# Side-chain changes in a minibinder for a Bacteroidales HTH gntR-type protein

A phenylalanine in a target loop marks this site, lying between groups of largely hydrophobic helical residues. The target is an HTH gntR-type domain-containing protein from Bacteroidales, and the 75-residue minibinder meets it mainly through binder helices 2 and 3.

Target sequence: MKDEVNSQPVKLVIEHIKKQIAERRILPGERLPSERKLSELLQVSRSHVREALQKMELYGIVKIYPQSGTVVSEFSKDQLDTMITDALKISKYDFSSLVYVRVLLEIEVCKLCAINRTEEDLENIEKTLVELEEKFDTELRVEKDFAFHQAIAQGGHNPVISSLLLIITPDILKYYQKYKVCAVPQKTVHAEHREMLQKIKDKDKDGMKELVLRHLSNLIDFAKLSTKGEIPEFEYGHI

Starting binder: MEELIRALINGRNEEEDEATIRELFFAILQTLFEFMETEDEGEKRRYEQELLILLMLSRLVKDRLRFRERERRAQ

All structures and binding outcomes here are computed, not measured. Each round alters the parent sequence, the best design so far, which is replaced only when a variant ranks higher.

## Round 1: L55K

Binder Leu55, in helix 3, rests on target Met83 and Ile84. The predicted effect of L55K is neutral for binding. The lysine keeps target Ile84, reaches Asp81 and Ile239, and hydrogen-bonds to Thr85 and the Ile239 backbone. Polar contacts may offset the lost packing. The parent sequence stays.

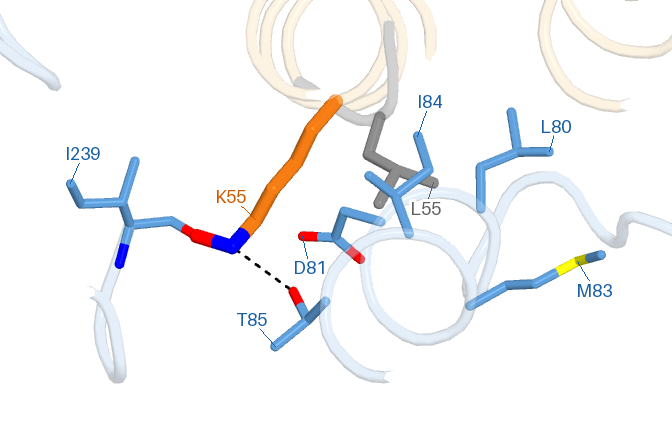
L55K near target Met83, Ile84, Thr85 and Ile239, with the old side chain gray, the new one orange and target residues blue. Throughout, dashed lines are the polar contacts of just the one model drawn; the text follows the consensus of the predictions, so the two can differ.

## Round 2: L60F

Binder Leu60, in helix 3, touches target Val160 and Leu164. All told, the L60F variant is predicted to bind more strongly. The binder shifts and the new ring meets target Phe146, suggesting a useful aromatic pairing. L60F is carried forward.

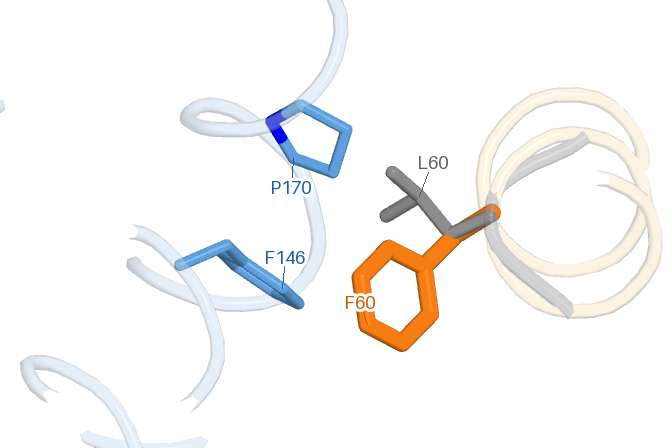
L60F with target Phe146 and Pro170, the old binder superposed on the new pose.

## Round 3: D63T

Binder Asp63, in helix 3, only grazes target Lys77 and Glu143. On this prediction, D63T would make binding much weaker. Threonine finds no lasting partner, the binder moves, and its Glu23 loses a salt bridge to target Arg24. Negative charge near Lys77 may help, though such faint contacts do not explain so large a loss. Asp63 stays.

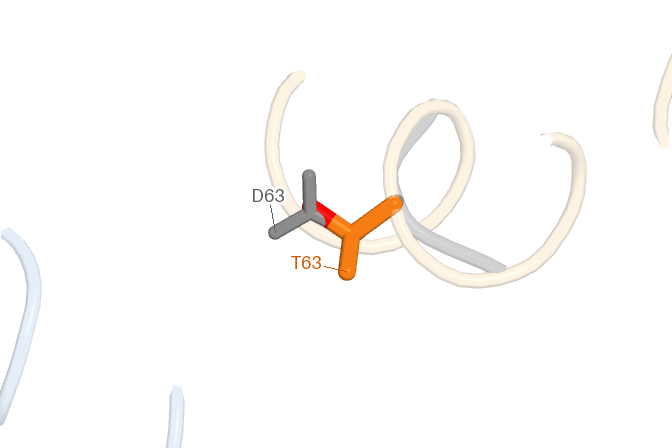
D63T, the old binder superposed on the new pose, with no target residue near enough to draw.

## Round 4: M56Y/D63K

In helix 3, binder Met56 contacts target Ile84, Ile167 and Asp171, while binder Asp63 brushes Lys77 and Glu143. If M56Y/D63K is made, binding is expected to be poorer. In a shifted pose, Tyr56 lies against target Leu98, Ile167 and Ile168, and Lys63 has no stable contact. Removing Asp63 again accompanies a loss, but the tyrosine may contribute. Neither change is kept.

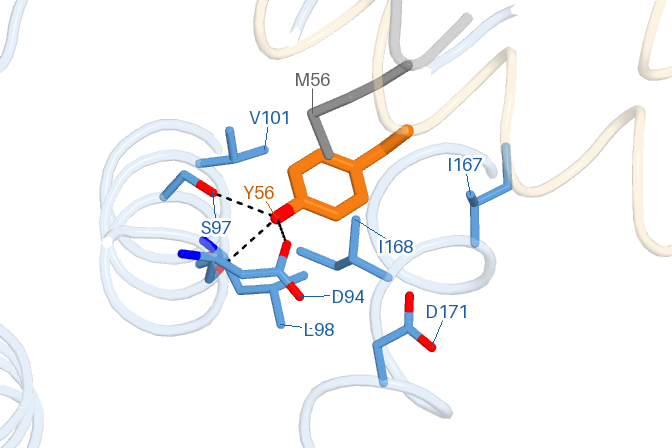
M56Y among target Leu98, Ile167, Ile168 and Asp171.

## Round 5: L32I

Binder Leu32, in helix 2, sits against target Ile61 and Phe75. With L32I on the binder, predicted binding is down against the parent sequence. Isoleucine touches target Tyr59, Ile61 and Ala87, and as the pose adjusts, binder Leu29 leaves target Ile21 and Ile61. Branching close to the backbone probably fits this surface less well. Leu32 stays.

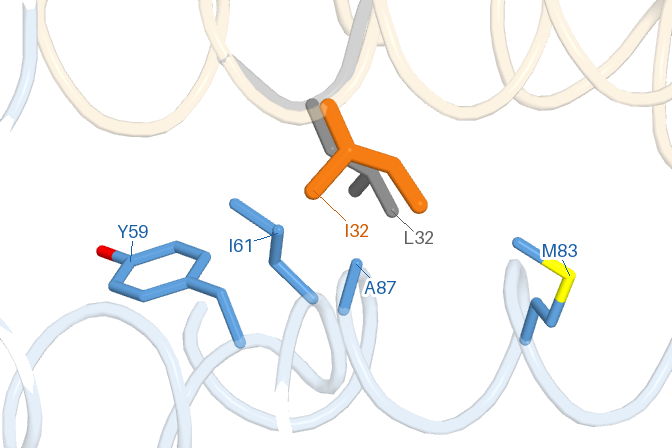
L32I with target Tyr59, Ile61 and Ala87, the old binder overlaid on the new pose.

## Round 6: F25A

Binder Phe25, in helix 2, leans on target Glu74 and Phe75. The computed effect of F25A is favorable for binding. Alanine tucks against target Pro28 and Phe75, so a small side chain may sit more easily between these loop residues than a ring does. F25A joins the parent sequence.

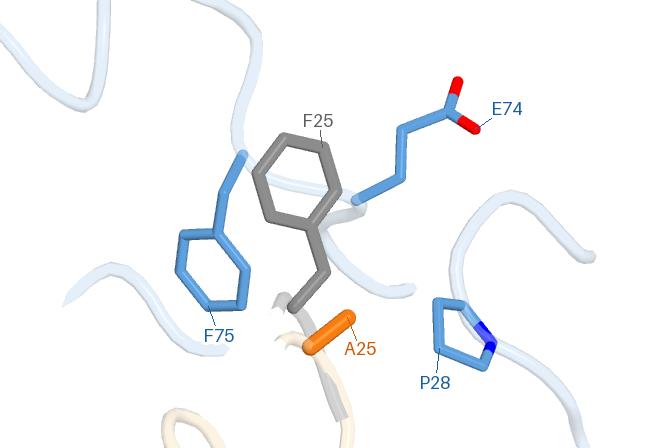
F25A beside target Pro28, Glu74 and Phe75.

## Round 7: E2K/L55M

Binder Glu2, in helix 1, has no lasting target contact, while Leu55 now covers target Leu80, Met83 and Ile84. All told, the E2K/L55M variant is modelled to bind about the same. Lys2 stays free, and methionine, also hydrophobic, appears to stand in for leucine on the same patch. Neither change is kept.

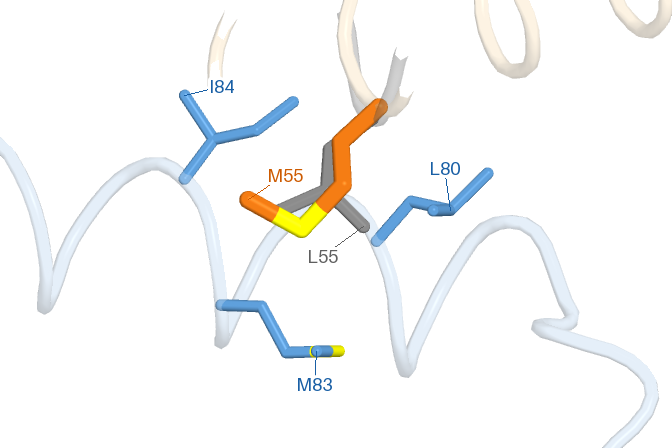
L55M against target Leu80, Met83 and Ile84.

## Round 8: L32Y/L51N

Binder Leu32 contacts target Ile61, Phe75 and Met83, while Leu51, in helix 3, has no steady partner on the target. On this prediction, L32Y/L51N would make binding much weaker. Tyr32 exchanges target Met83 for Gly60, and Asn51 remains out of contact. Tyrosine may be too bulky, or asparagine may unsettle the binder's helix, and this pair cannot tell those apart. Both are dropped.

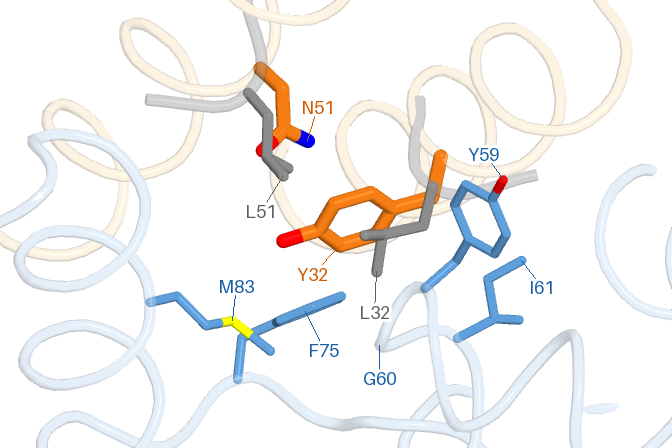
L32Y/L51N with target Gly60, Ile61, Phe75 and Met83.

## Round 9: A25T

Binder Ala25 touches target Pro28 and Phe75. If A25T is made, binding is expected to be comparable. Threonine keeps both and adds Glu74, which Phe25 also touches. The ring's drawback therefore seems to be bulk rather than that contact. Ala25 stays.

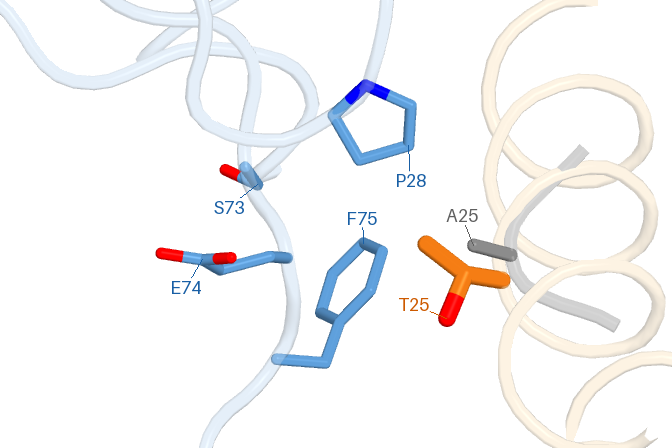
A25T near target Pro28, Glu74 and Phe75.

## Round 10: I9S/L29I

Binder Ile9, in helix 1, skims target Ser163 and Leu166. Binder Leu29, in helix 2, nestles among target Ile21, Ile61, Val72 and Phe75. With I9S/L29I on the binder, predicted binding is flat against the parent sequence. Ser9 makes no stable contact, while Ile29 meets target Ile21, Pro28 and Phe75, apparently preserving enough hydrophobic packing. The parent sequence stays.

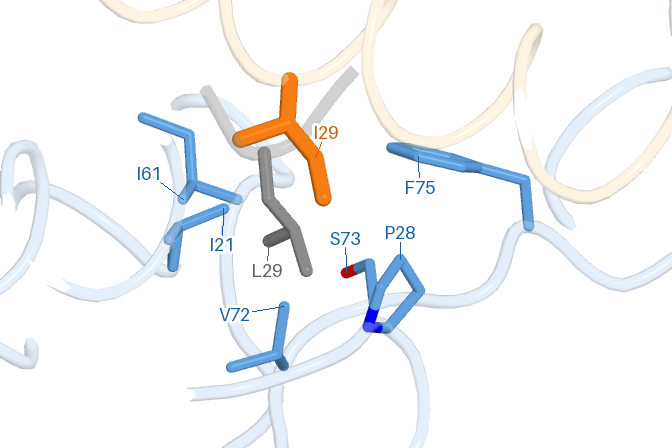
L29I among target Ile21, Pro28, Ile61, Val72 and Phe75.

## Round 11: L29F

Binder Leu29 again starts against target Ile21, Ile61, Val72 and Phe75. The predicted effect of L29F is unfavorable for binding. The ring adds target Pro28 and Ser73, but the binder shifts, and its Ala25, Phe26 and Phe33 lose target Pro28, Leu27 and Ile17, respectively. The larger residue seems to displace its neighbors. Leu29 stays.

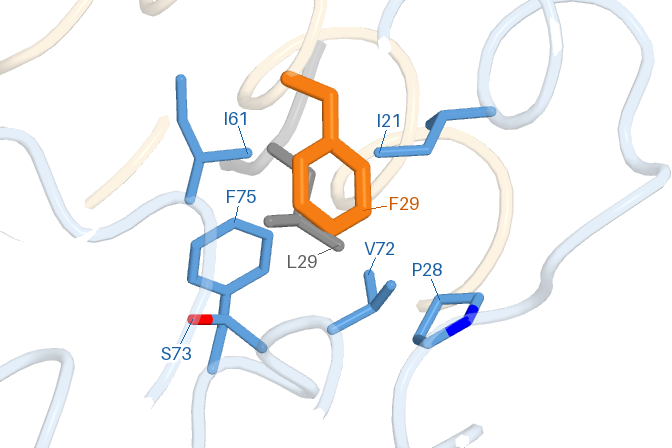
L29F among target Ile21, Pro28, Ile61, Ser73 and Phe75.

## Round 12: L32E

Binder Leu32 occupies the nonpolar patch of target Ile61, Phe75 and Met83. All told, the L32E variant is predicted to bind far more weakly. The binder adopts a different pose, with Glu32 against target Tyr59 and salt-bridged to Lys89. Burying a charge in the original patch is probably too costly. The change is dropped.

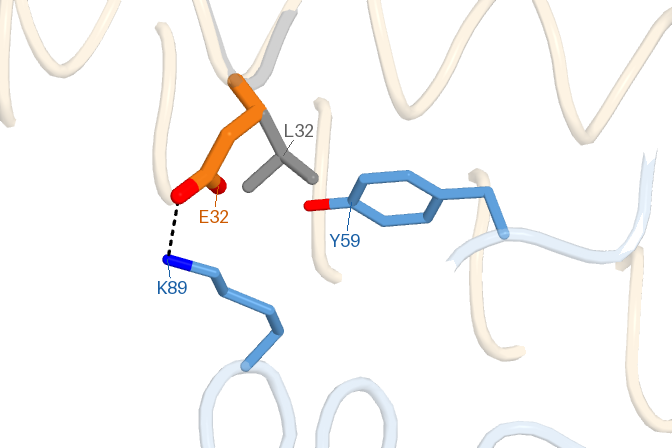
L32E with target Tyr59 and Lys89, the old binder overlaid on the new pose.

## Round 13: A25M/L52E

Binder Ala25 meets target Pro28 and Phe75, and Leu52, in helix 3, meets target Ile84. On this prediction, A25M/L52E would make binding much weaker. Met25 adds target Glu74, Glu52 moves to target Ile90 and Tyr93, and the shift parts binder Leu32 from Phe75. Bulk at position 25, charge at 52, or both could be responsible. Neither is kept.

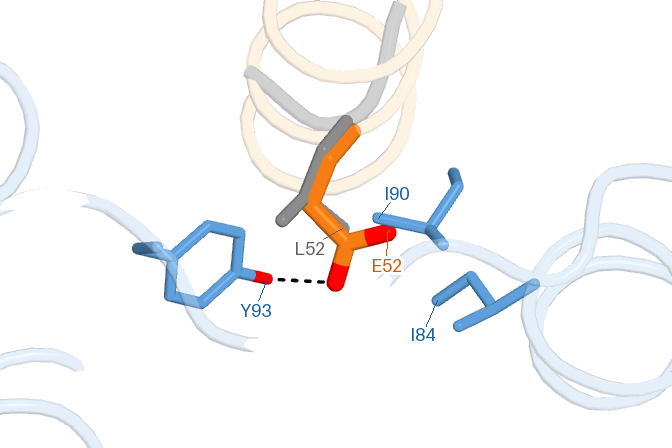
L52E with target Ile84, Ile90 and Tyr93, the old binder superposed on the new pose.

## Round 14: L55A

Binder Leu55 lies across target Leu80, Met83 and Ile84. If L55A is made, binding is expected to be comparable. Alanine retains Met83 and Ile84, while binder Leu52 picks up target Ala87 and Leu88, perhaps compensating for the shorter side chain. Leu55 stays.

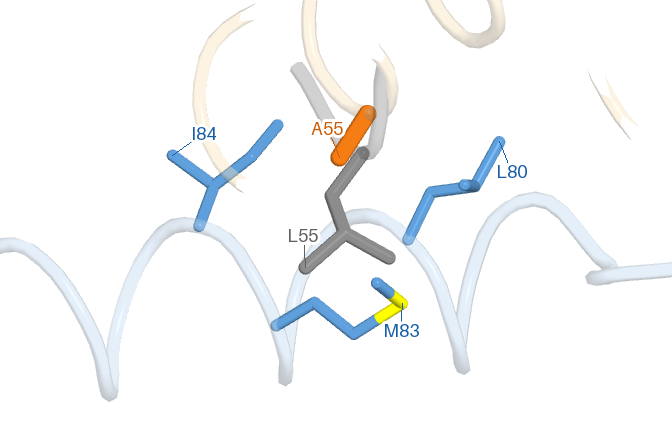
L55A facing target Leu80, Met83 and Ile84.

## Round 15: R66E

Binder Arg66, in helix 3, has no persistent target contact in the parent sequence. With R66E on the binder, computed binding is flat. Glutamate forms a salt bridge with target Lys77, but binder Arg59 also approaches that lysine, and their repulsion may cancel the benefit. Arg66 stays.

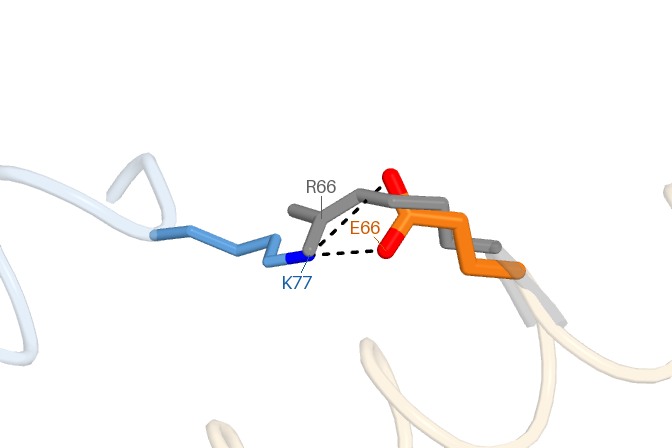
R66E beside target Lys77.

## Round 16: L8V/F35I

Binder Leu8, in helix 1, has no regular target partner, and Phe35, in helix 2, rests on target Tyr59. The predicted effect of L8V/F35I is favorable for binding. Val8 remains off the interface and Ile35 still touches Tyr59. The contacts do not explain the gain, and neither change can be credited alone. Both are carried forward.

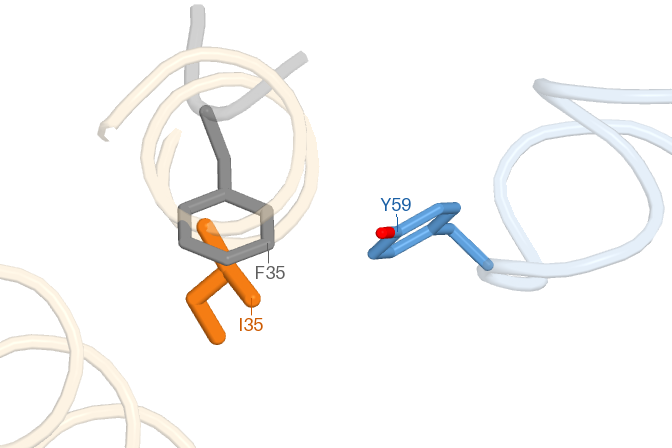
F35I against target Tyr59.

## Round 17: K62H

Binder Lys62, in helix 3, lies along target Leu80. All told, the K62H variant is predicted to bind much the same. Histidine also reaches Leu80, suggesting that this contact does not need lysine's charge. Lys62 stays.

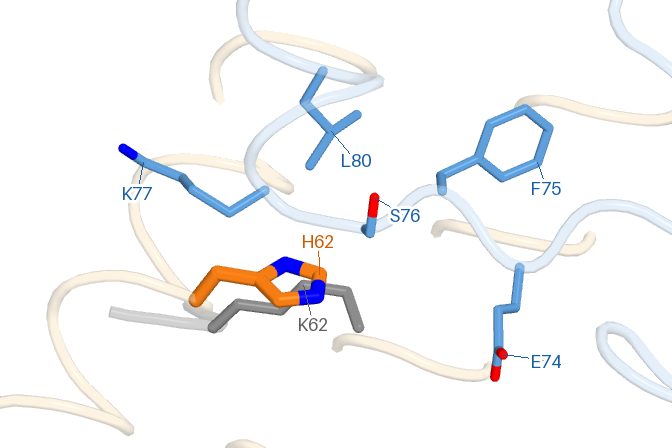
K62H near target Phe75, Lys77 and Leu80.

## Round 18: F26L/G42V

Binder Phe26, in helix 2, spans target Ile21, Arg24, Leu27 and Pro28, while Gly42, in helix 3, makes no lasting contact. On this prediction, F26L/G42V would leave binding about the same. Leu26 keeps Arg24 and Pro28, which may be enough, and Val42 stays clear of the target. Neither is kept.

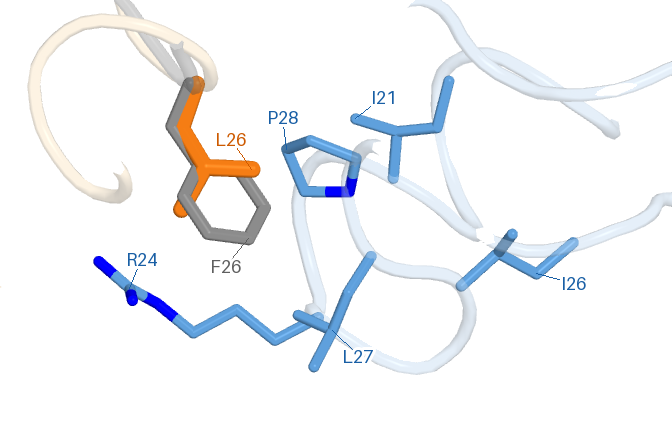
F26L with target Ile21, Arg24, Leu27 and Pro28.

## The resulting design and what the target wants

The best design overall is L8V/F25A/F35I/L60F. Its predicted binding ranks far above that of the start, and its interface is modelled with confidence.

Final binder: MEELIRAVINGRNEEEDEATIRELAFAILQTLFEIMETEDEGEKRRYEQELLILLMLSRFVKDRLRFRERERRAQ

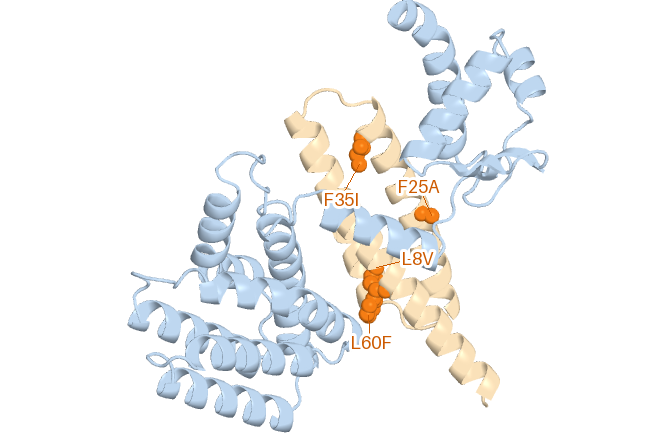
The whole final complex, with the target pale blue, the binder pale orange and side chains that differ from the start as orange spheres.

The predictions favor a hydrophobic face on binder helix 2. Leu29 and Leu32 share target Ile61 and Phe75, and Ile35 meets Tyr59. Binder Phe33 and Met36 extend this face over target Ile14 and Met56, flanked by salt bridges from binder Glu23 to target Arg24 and from binder Glu34 and Glu37 to target Lys18. That extension and those bridges are never varied, so their importance is inferred from structure alone.

Size appears to matter along this face. The predictions prefer alanine or threonine at binder position 25, a medium aliphatic residue at 29, and leucine at 32. They disfavor phenylalanine at 25 or 29, and isoleucine or especially glutamate at 32.

Binder helix 3 covers target Leu80, Met83 and Ile84, with binder Arg59 bridging to Asp81. Here the predictions favor keeping Asp63 and placing phenylalanine at 60, although Phe60 is not among the final model's steady contacts. Positions 55, 62 and 66 tolerate the changes tried. Polar replacements for binder Leu51 or Leu52 deserve caution, though each appears only alongside another change. Throughout, the predictions favor keeping helix 2 seated over adding contacts that disturb it.